The target is a DUF4019 domain-containing protein from Aeromonas. Its binding site spans a set of strands, a helical patch rich in aromatic side chains, and neighboring loops.

Target sequence: MKKGLVTFTCLVSFFVAAQENDALSVARAWLETVDAGYYNQSYELTDNAFKSELSVSQWHDALDKFRHPLGMVVLRSEIALEKSECLPGRPDGKYMIIQFITKFEYAGSASETITLSKDSGDWLPVGYFIK

Starting minibinder, 78 residues: SSVVTFGNELINAYLTRYLLIKRRVEELAEGKSEKVVEMLKELVRRWARAASEAKTEEEIEKLKNIYMKAVDEVGKLN

A model of the two together, with the target as the first chain:
């Protein structure tokens, strides 16, 4: 029996949990820049895949039209944290899908879904939608 | 209520259904044998692969309906 195998198994489990915590922390920090209306900063923090789909002008306009009118976040509650290895039209890799139910000042509750990619080596936002 | 999408519309359609299937699997997996739980997880993986190859939201929706029925049938097992 190789004792190193048991140790490796424990380390792999710890590493997976650390990755989920890191992705959640990035998503929450990024959402703070979105909430604050820091359009340039929130855009700069995204993965290149996001930037290839959406210009900073389009991002600015979308946030002004759809996010800004909702007002301040009253409460944001995590309801999903899920790994995925594939997304349509993107290379297989490490993705994290995070969903919140969020109560806004001028609107009722809505769901926010953030997708992160580890393609760059760091967890970076690659998708965001509210419904 | 408004729907705000940033990024590819096909990816957003995929994510919506992915999270629905995952939630249903988690509900059904509670209290099930390890074998049944693994069968449910495999259905999610198969849907995800198939849906990631889809070219339209309609294809993703059809796949979601097929796999949700399979998930529900496996969920009847012990």
């Amino acid at each position: 029996m190789k004792k190193g195998l048991v140790t490796f198994t424990c380390l792999v489990s710890f590493f997976v949990a650390a990755q989920e915590n890191d992705a959640l922390s990035v998503a929450r920090a990024w959402l703070e820049t979105v909430d604050a209306g820091y359009y340039n900063q929130s855009y700069e923090l995204t993965d290149n895949a996001f930037k290839s789909e959406l210009s900073v002008s389009q991002w600015h306009d979308a946030l002004d039209k759809f996010r800004h009118p909702l007002g301040m976040v009253v409460l944001r509650s995590e309801i999903a944290l899920e790994k995925s290895e594939c997304l349509p039209g993107r290379p297989d890799g490490k993705y994290m899908i995070i969903q919140f139910i969020t109560k806004f000042e001028y609107a009722g509750s809505a769901s926010e879904t953030i997708t992160l990619s580890k393609d760059s080596g760091d967890w970076l936002p690659v998708g965001y939608f509210i419904k | 209520s408004s729907v705000v999408t940033f990024g590819n519309e096909l990816i957003n359609a995929y994510l919506t259904r992915y999270l629905l299937i995952k939630r249903r699997v988690e509900e059904l997996a509670e209290g099930k044998s390890e074998k049944v739980v693994e069968m449910l997880k495999e259905l999610v993986r198969r849907w995800a692969r198939a849906a990631s190859e889809a070219k339209t939201e309609e294809e993703i929706e059809k796949l979601k309906n097929i796999y949700m029925k399979a998930v529900d049938e496996v969920g009847k097992l012990n």

All structures and binding effects here are computed, not measured. The starting binder meets the target through an N-terminal loop and two helices. Each candidate makes one edit to the reference, meaning the best design so far, and is compared with it. Edits always name binder residues.

What is the net effect on binding when the reference takes the edit R49N?

Result: A predicted net loss. In helix 2, binder R49 lies against target C86 and forms a salt bridge with target D92. Asparagine is shorter and uncharged, so it probably gives up that pairing, but this candidate's pose is too uncertain to tell.

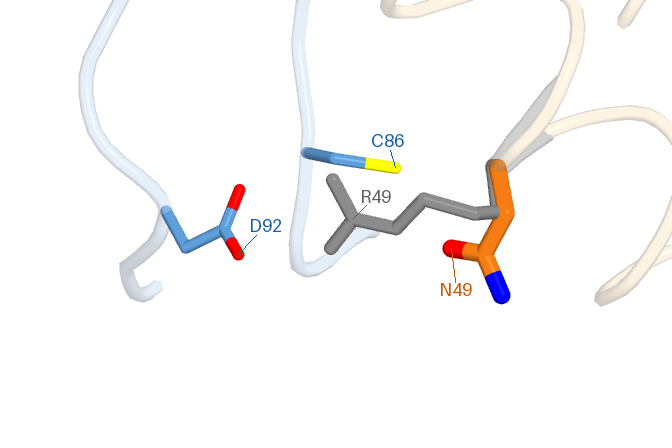
R49N laid onto the earlier pose, with the old side chain gray, the new one orange, and target C86 and D92 blue. Only one of the repeated predictions is pictured each time, with dashes for its possible hydrogen bonds; the text goes by what most predictions agree on, which may be fewer bonds.

Does V4I improve binding, or is it a liability?

Result: Neither; it is predicted to be neutral. In the binder's loop, V4 contacts target F66 and I130. Isoleucine keeps F66 and the backbone hydrogen bond to I130 but no longer packs against I130, so its extra carbon brings no evident benefit.

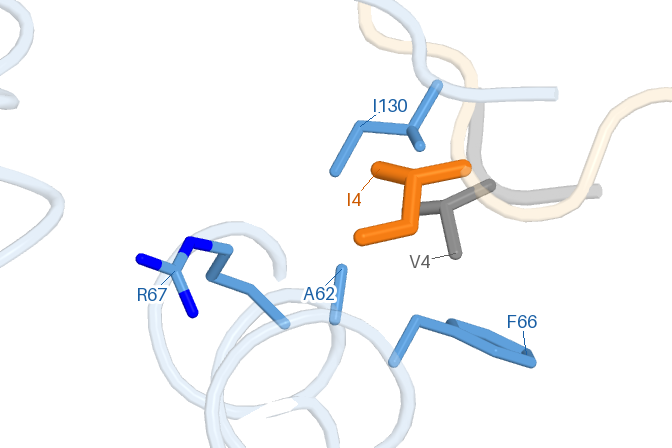
V4I beside target A62, F66, R67 and I130.

Would ordering L10Y give a better binder than the reference?

Result: No, an equivalent one is expected. Binder L10, in helix 1, rests on target P88, which tyrosine only grazes. Elsewhere, binder L15 gains target T115 while other contacts lapse, including the backbone hydrogen bond from binder F6 to target Y128.

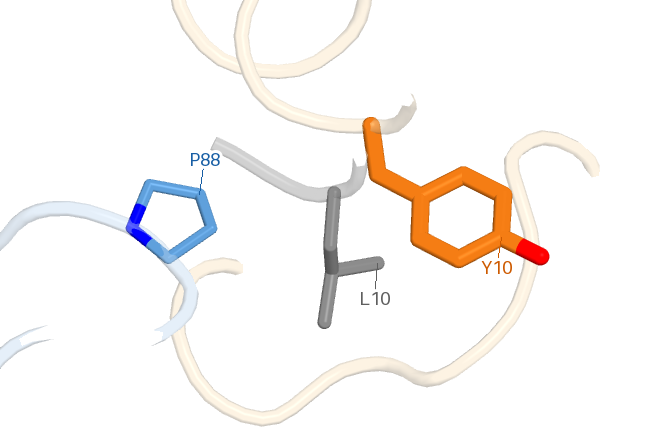
L10Y beside target P88.

Suppose N8A were present. Would the design bind the target more poorly?

Result: No, it is predicted to bind far better, and it becomes the reference. Binder N8, in helix 1, only brushes target E53, whereas alanine sits against target F129 in a shifted pose. Binder T5 now meets target F50 and hydrogen-bonds to the backbone of target Y128. In exchange, binder V3 leaves target K131, and binder V4 loses target F66 and its backbone bond to target I130. A small nonpolar side chain plausibly lets the helix settle against the aromatic ring, with the loop finding a new alignment along the strand.

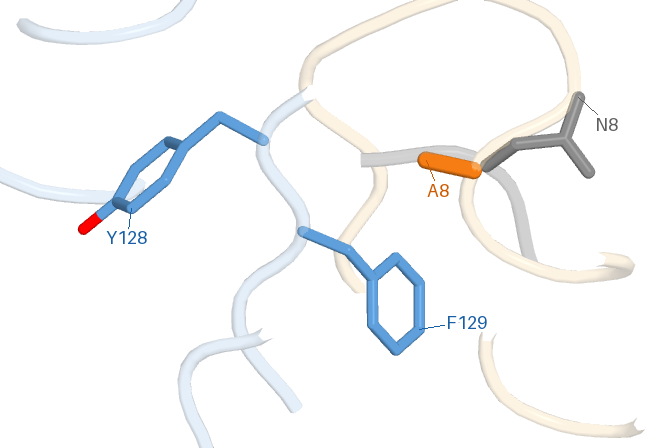
N8A near target Y128 and F129, with the old binder laid onto the new pose.

Does I11L hurt binding?

Result: Yes, predicted binding suffers badly. Binder I11, in helix 1, contacts target P88 and R90; leucine meets target L87 instead, and the pose moves. Binder T5 loses target F50 and its hydrogen bonds to target Y128, and gains such as binder L15 on target F129 do not compensate. The two side chains are equal in size, so the different branching may be what unsettles the fit.

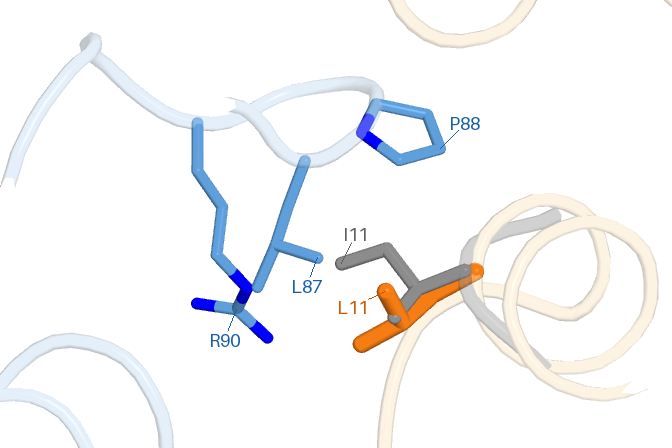
I11L near target L87, P88 and R90, with the old binder laid onto the new pose.

What is the net effect on binding of altering the reference with S52I?

Result: A net loss in modelled binding. Binder S52, in helix 2, touches target C86 and L87. Isoleucine adds target P88, but binder R49 loses both target C86 and its salt bridge with target D92. The added bulk seems to displace a useful neighbor.

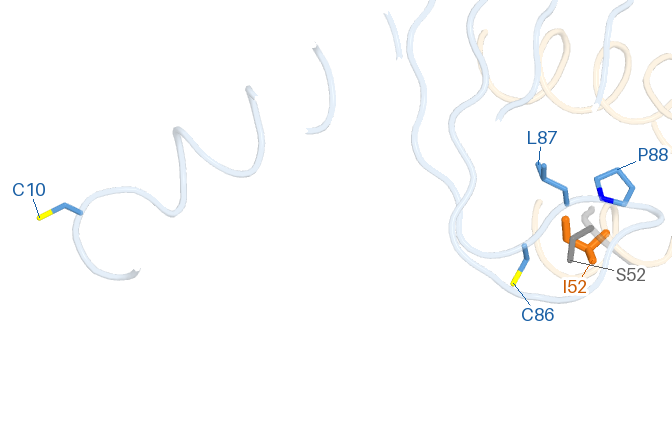
S52I with target C10, C86, L87 and P88.

Is S52V an improvement or a liability?

Result: A liability, by prediction. Valine also adds target P88, and binder R49 again loses target C86. This time the salt bridge survives, but binder T5 loses its hydrogen bonds to target Y128. Together, the two edits suggest that a branched side chain at binder position 52 crowds this target loop.

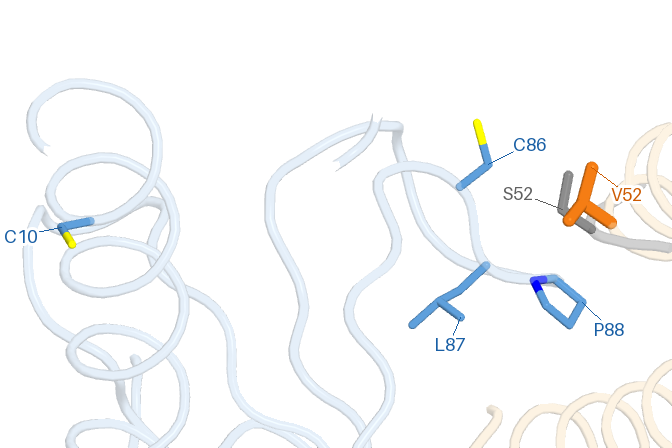
S52V with target C10, C86, L87 and P88.

Would choosing A48I yield a better binder?

Result: No, the computed binding is about the same. Binder A48, in helix 2, lies against target C10, while isoleucine makes only glancing contact with target C86. The backbone-to-backbone bond between binder T5 and target Y128 also drops out, at no clear cost.

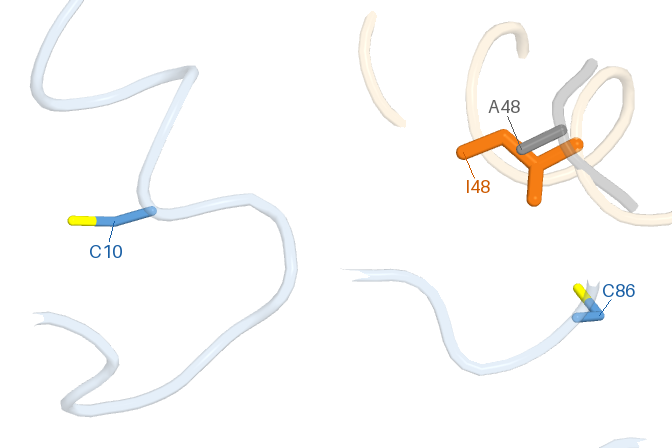
A48I beside target C10 and C86.

Suppose the reference carried R49M. Would it be a poorer binder?

Result: Yes, a poorer one is predicted. Methionine finds no lasting hold on the target, giving up arginine's contact with target C86 and salt bridge with target D92. Since both a short polar replacement and a long nonpolar one fall behind, the positive charge probably matters.

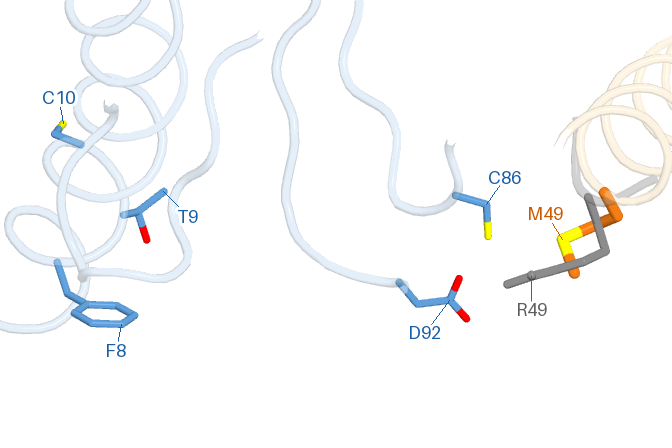
R49M with target F8, T9, C10, C86 and D92.

Does A48S harm binding?

Result: No, predicted binding is essentially unchanged. Serine gives up alanine's contact with target C10 and only skims target C86. With both serine and isoleucine tolerated, binder position 48 appears to contribute little.

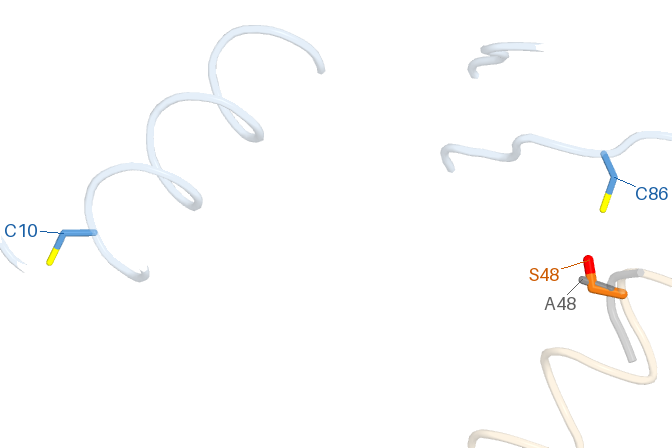
A48S beside target C10 and C86.

On balance, what does I11D do to binding?

Result: No net effect is predicted. Aspartate trades isoleucine's packing against target P88 and R90 for a salt bridge with R90 and a hydrogen bond to target T115. The backbone of binder G7 also bonds to R90. As with I11L, binder T5 loses target F50 and its bonds to target Y128, but here the new polar contacts may make up the difference.

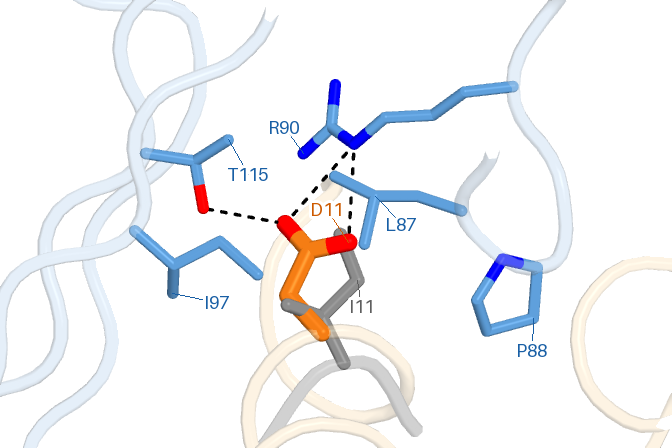
I11D among target L87, P88, R90, I97 and T115.

With N8A in place, does V4I improve binding, or is it a liability?

Result: Neither; the modelled effect is again neutral. In the current pose, binder V4 contacts target W59 and Y128. Isoleucine keeps both and extends to target A62, F66 and I130. The contacts do not explain why this wider reach brings no gain.

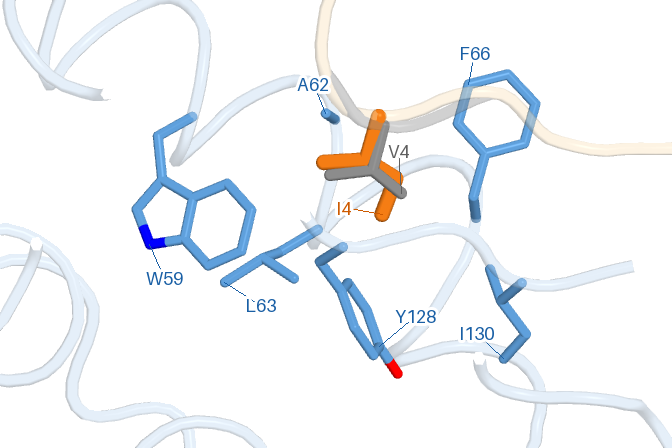
V4I among target W59, A62, L63, F66, Y128 and I130.

Would ordering Y14W give a stronger binder than the current one?

Result: Yes, a far stronger one is predicted, and it becomes the reference, retaining N8A. In helix 1, tryptophan lies against target L87 and P88, just as tyrosine does. Elsewhere, binder S2 gains target I130 and binder S52 gains target P88. The larger ring may cover the nonpolar leucine and proline more fully, although the unchanged partners alone do not account for so large an effect.

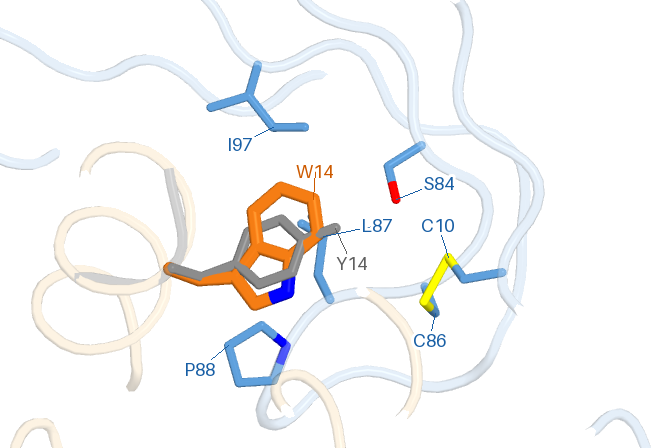
Y14W with target C10, S84, C86, L87, P88 and I97.

Suppose F6P were added. Would binding be poorer?

Result: No, it is expected to be better, and F6P joins N8A and Y14W in the reference. In this pose, binder F6 hardly reaches target E53 and R90, whereas proline nestles against target L54. Binder V4 gains target F66, and binder T5 packs against target W59 and Y128. Proline restricts the backbone, which may steady the loop just before helix 1 and help seat these neighbors.

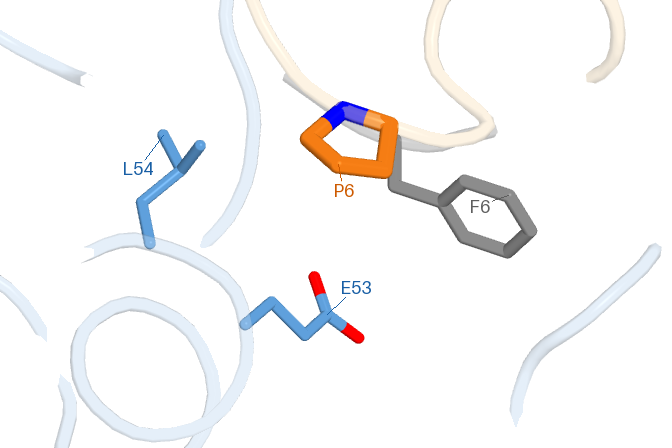
F6P beside target E53 and L54.

Does S2M hurt binding?

Result: No, computed binding stays about level. Binder S2 touches target F66; methionine adds target L70 and I130, with a backbone hydrogen bond to the latter. Holding a flexible side chain still near the chain's end may cost about as much as those contacts return.

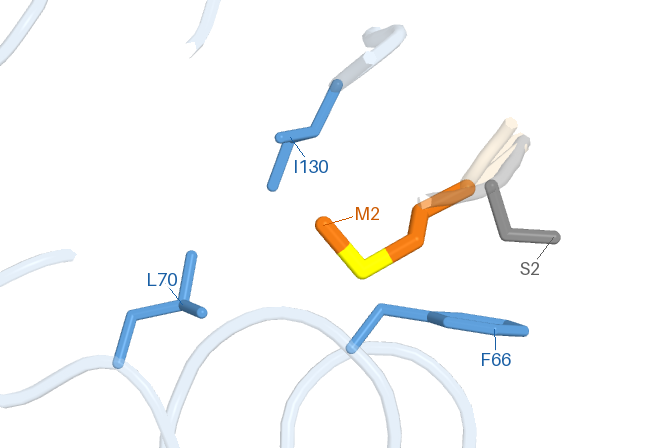
S2M with target F66, L70 and I130.

What is the net effect on binding when T5G is introduced?

Result: A predicted net loss. In the binder's loop, T5 fits against target F50, L54, W59, G127 and Y128 and hydrogen-bonds to the Y128 backbone. Glycine has only faint contact with target F50, L54 and V126, and binder P6 slips from target L54 to E53. Removing the side chain likely both empties this niche and loosens the loop.

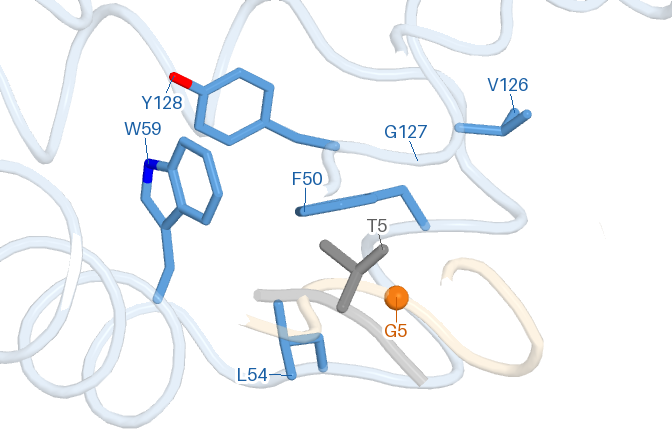
T5G among target F50, L54, W59, V126, G127 and Y128.

Does N12E help binding, or work against it?

Result: Neither, according to the prediction. Binder N12, in helix 1, hydrogen-bonds to target Q99 and T113 and leans on target F129. Glutamate still touches T113 and F129 but swaps the hydrogen bonds for a salt bridge with target K131, while binder L19 loses target A80. The exchange appears roughly even.

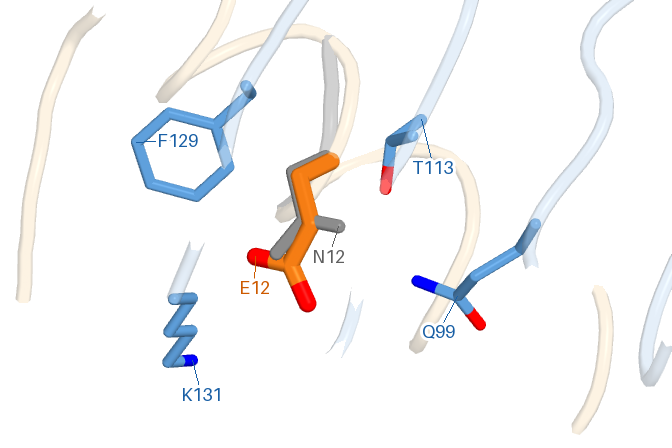
N12E with target Q99, T113, F129 and K131.

The best design overall is F6P/N8A/Y14W. It is predicted to bind far better than the start, and its interface is modelled with confidence.

Final sequence: SSVVTPGAELINAWLTRYLLIKRRVEELAEGKSEKVVEMLKELVRRWARAASEAKTEEEIEKLKNIYMKAVDEVGKLN

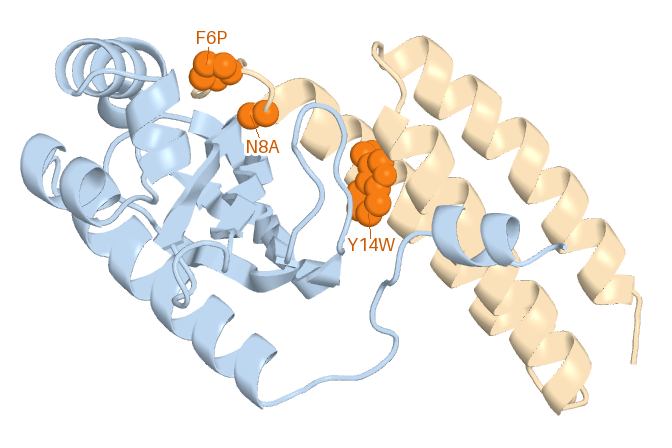
The whole final complex, with the target pale blue, the binder pale orange, and the side chains of F6P/N8A/Y14W as orange spheres.

Against this target, the predictions favor a binder loop that pairs with the backbone of target Y128 and fills the nonpolar patch around target F50, L54, W59 and F66. Threonine suits binder position 5 and proline position 6, while position 4 accepts valine or isoleucine.

In helix 1, they favor a small nonpolar residue at position 8 against target F129 and a broad aromatic ring at position 14 over target L87 and P88. Binder position 11 works with isoleucine for packing or aspartate for pairing with target R90, and position 12 takes asparagine or glutamate. In helix 2, they favor a long, positive side chain at position 49 to reach target D92, and a small serine at position 52.

The changes to avoid, on these predictions, are glycine at binder position 5, leucine at 11, uncharged replacements at 49 and branched bulk at 52. Extra contacts alone are a poor guide: larger side chains at binder positions 2 and 4 can touch more of the target without improving predicted binding.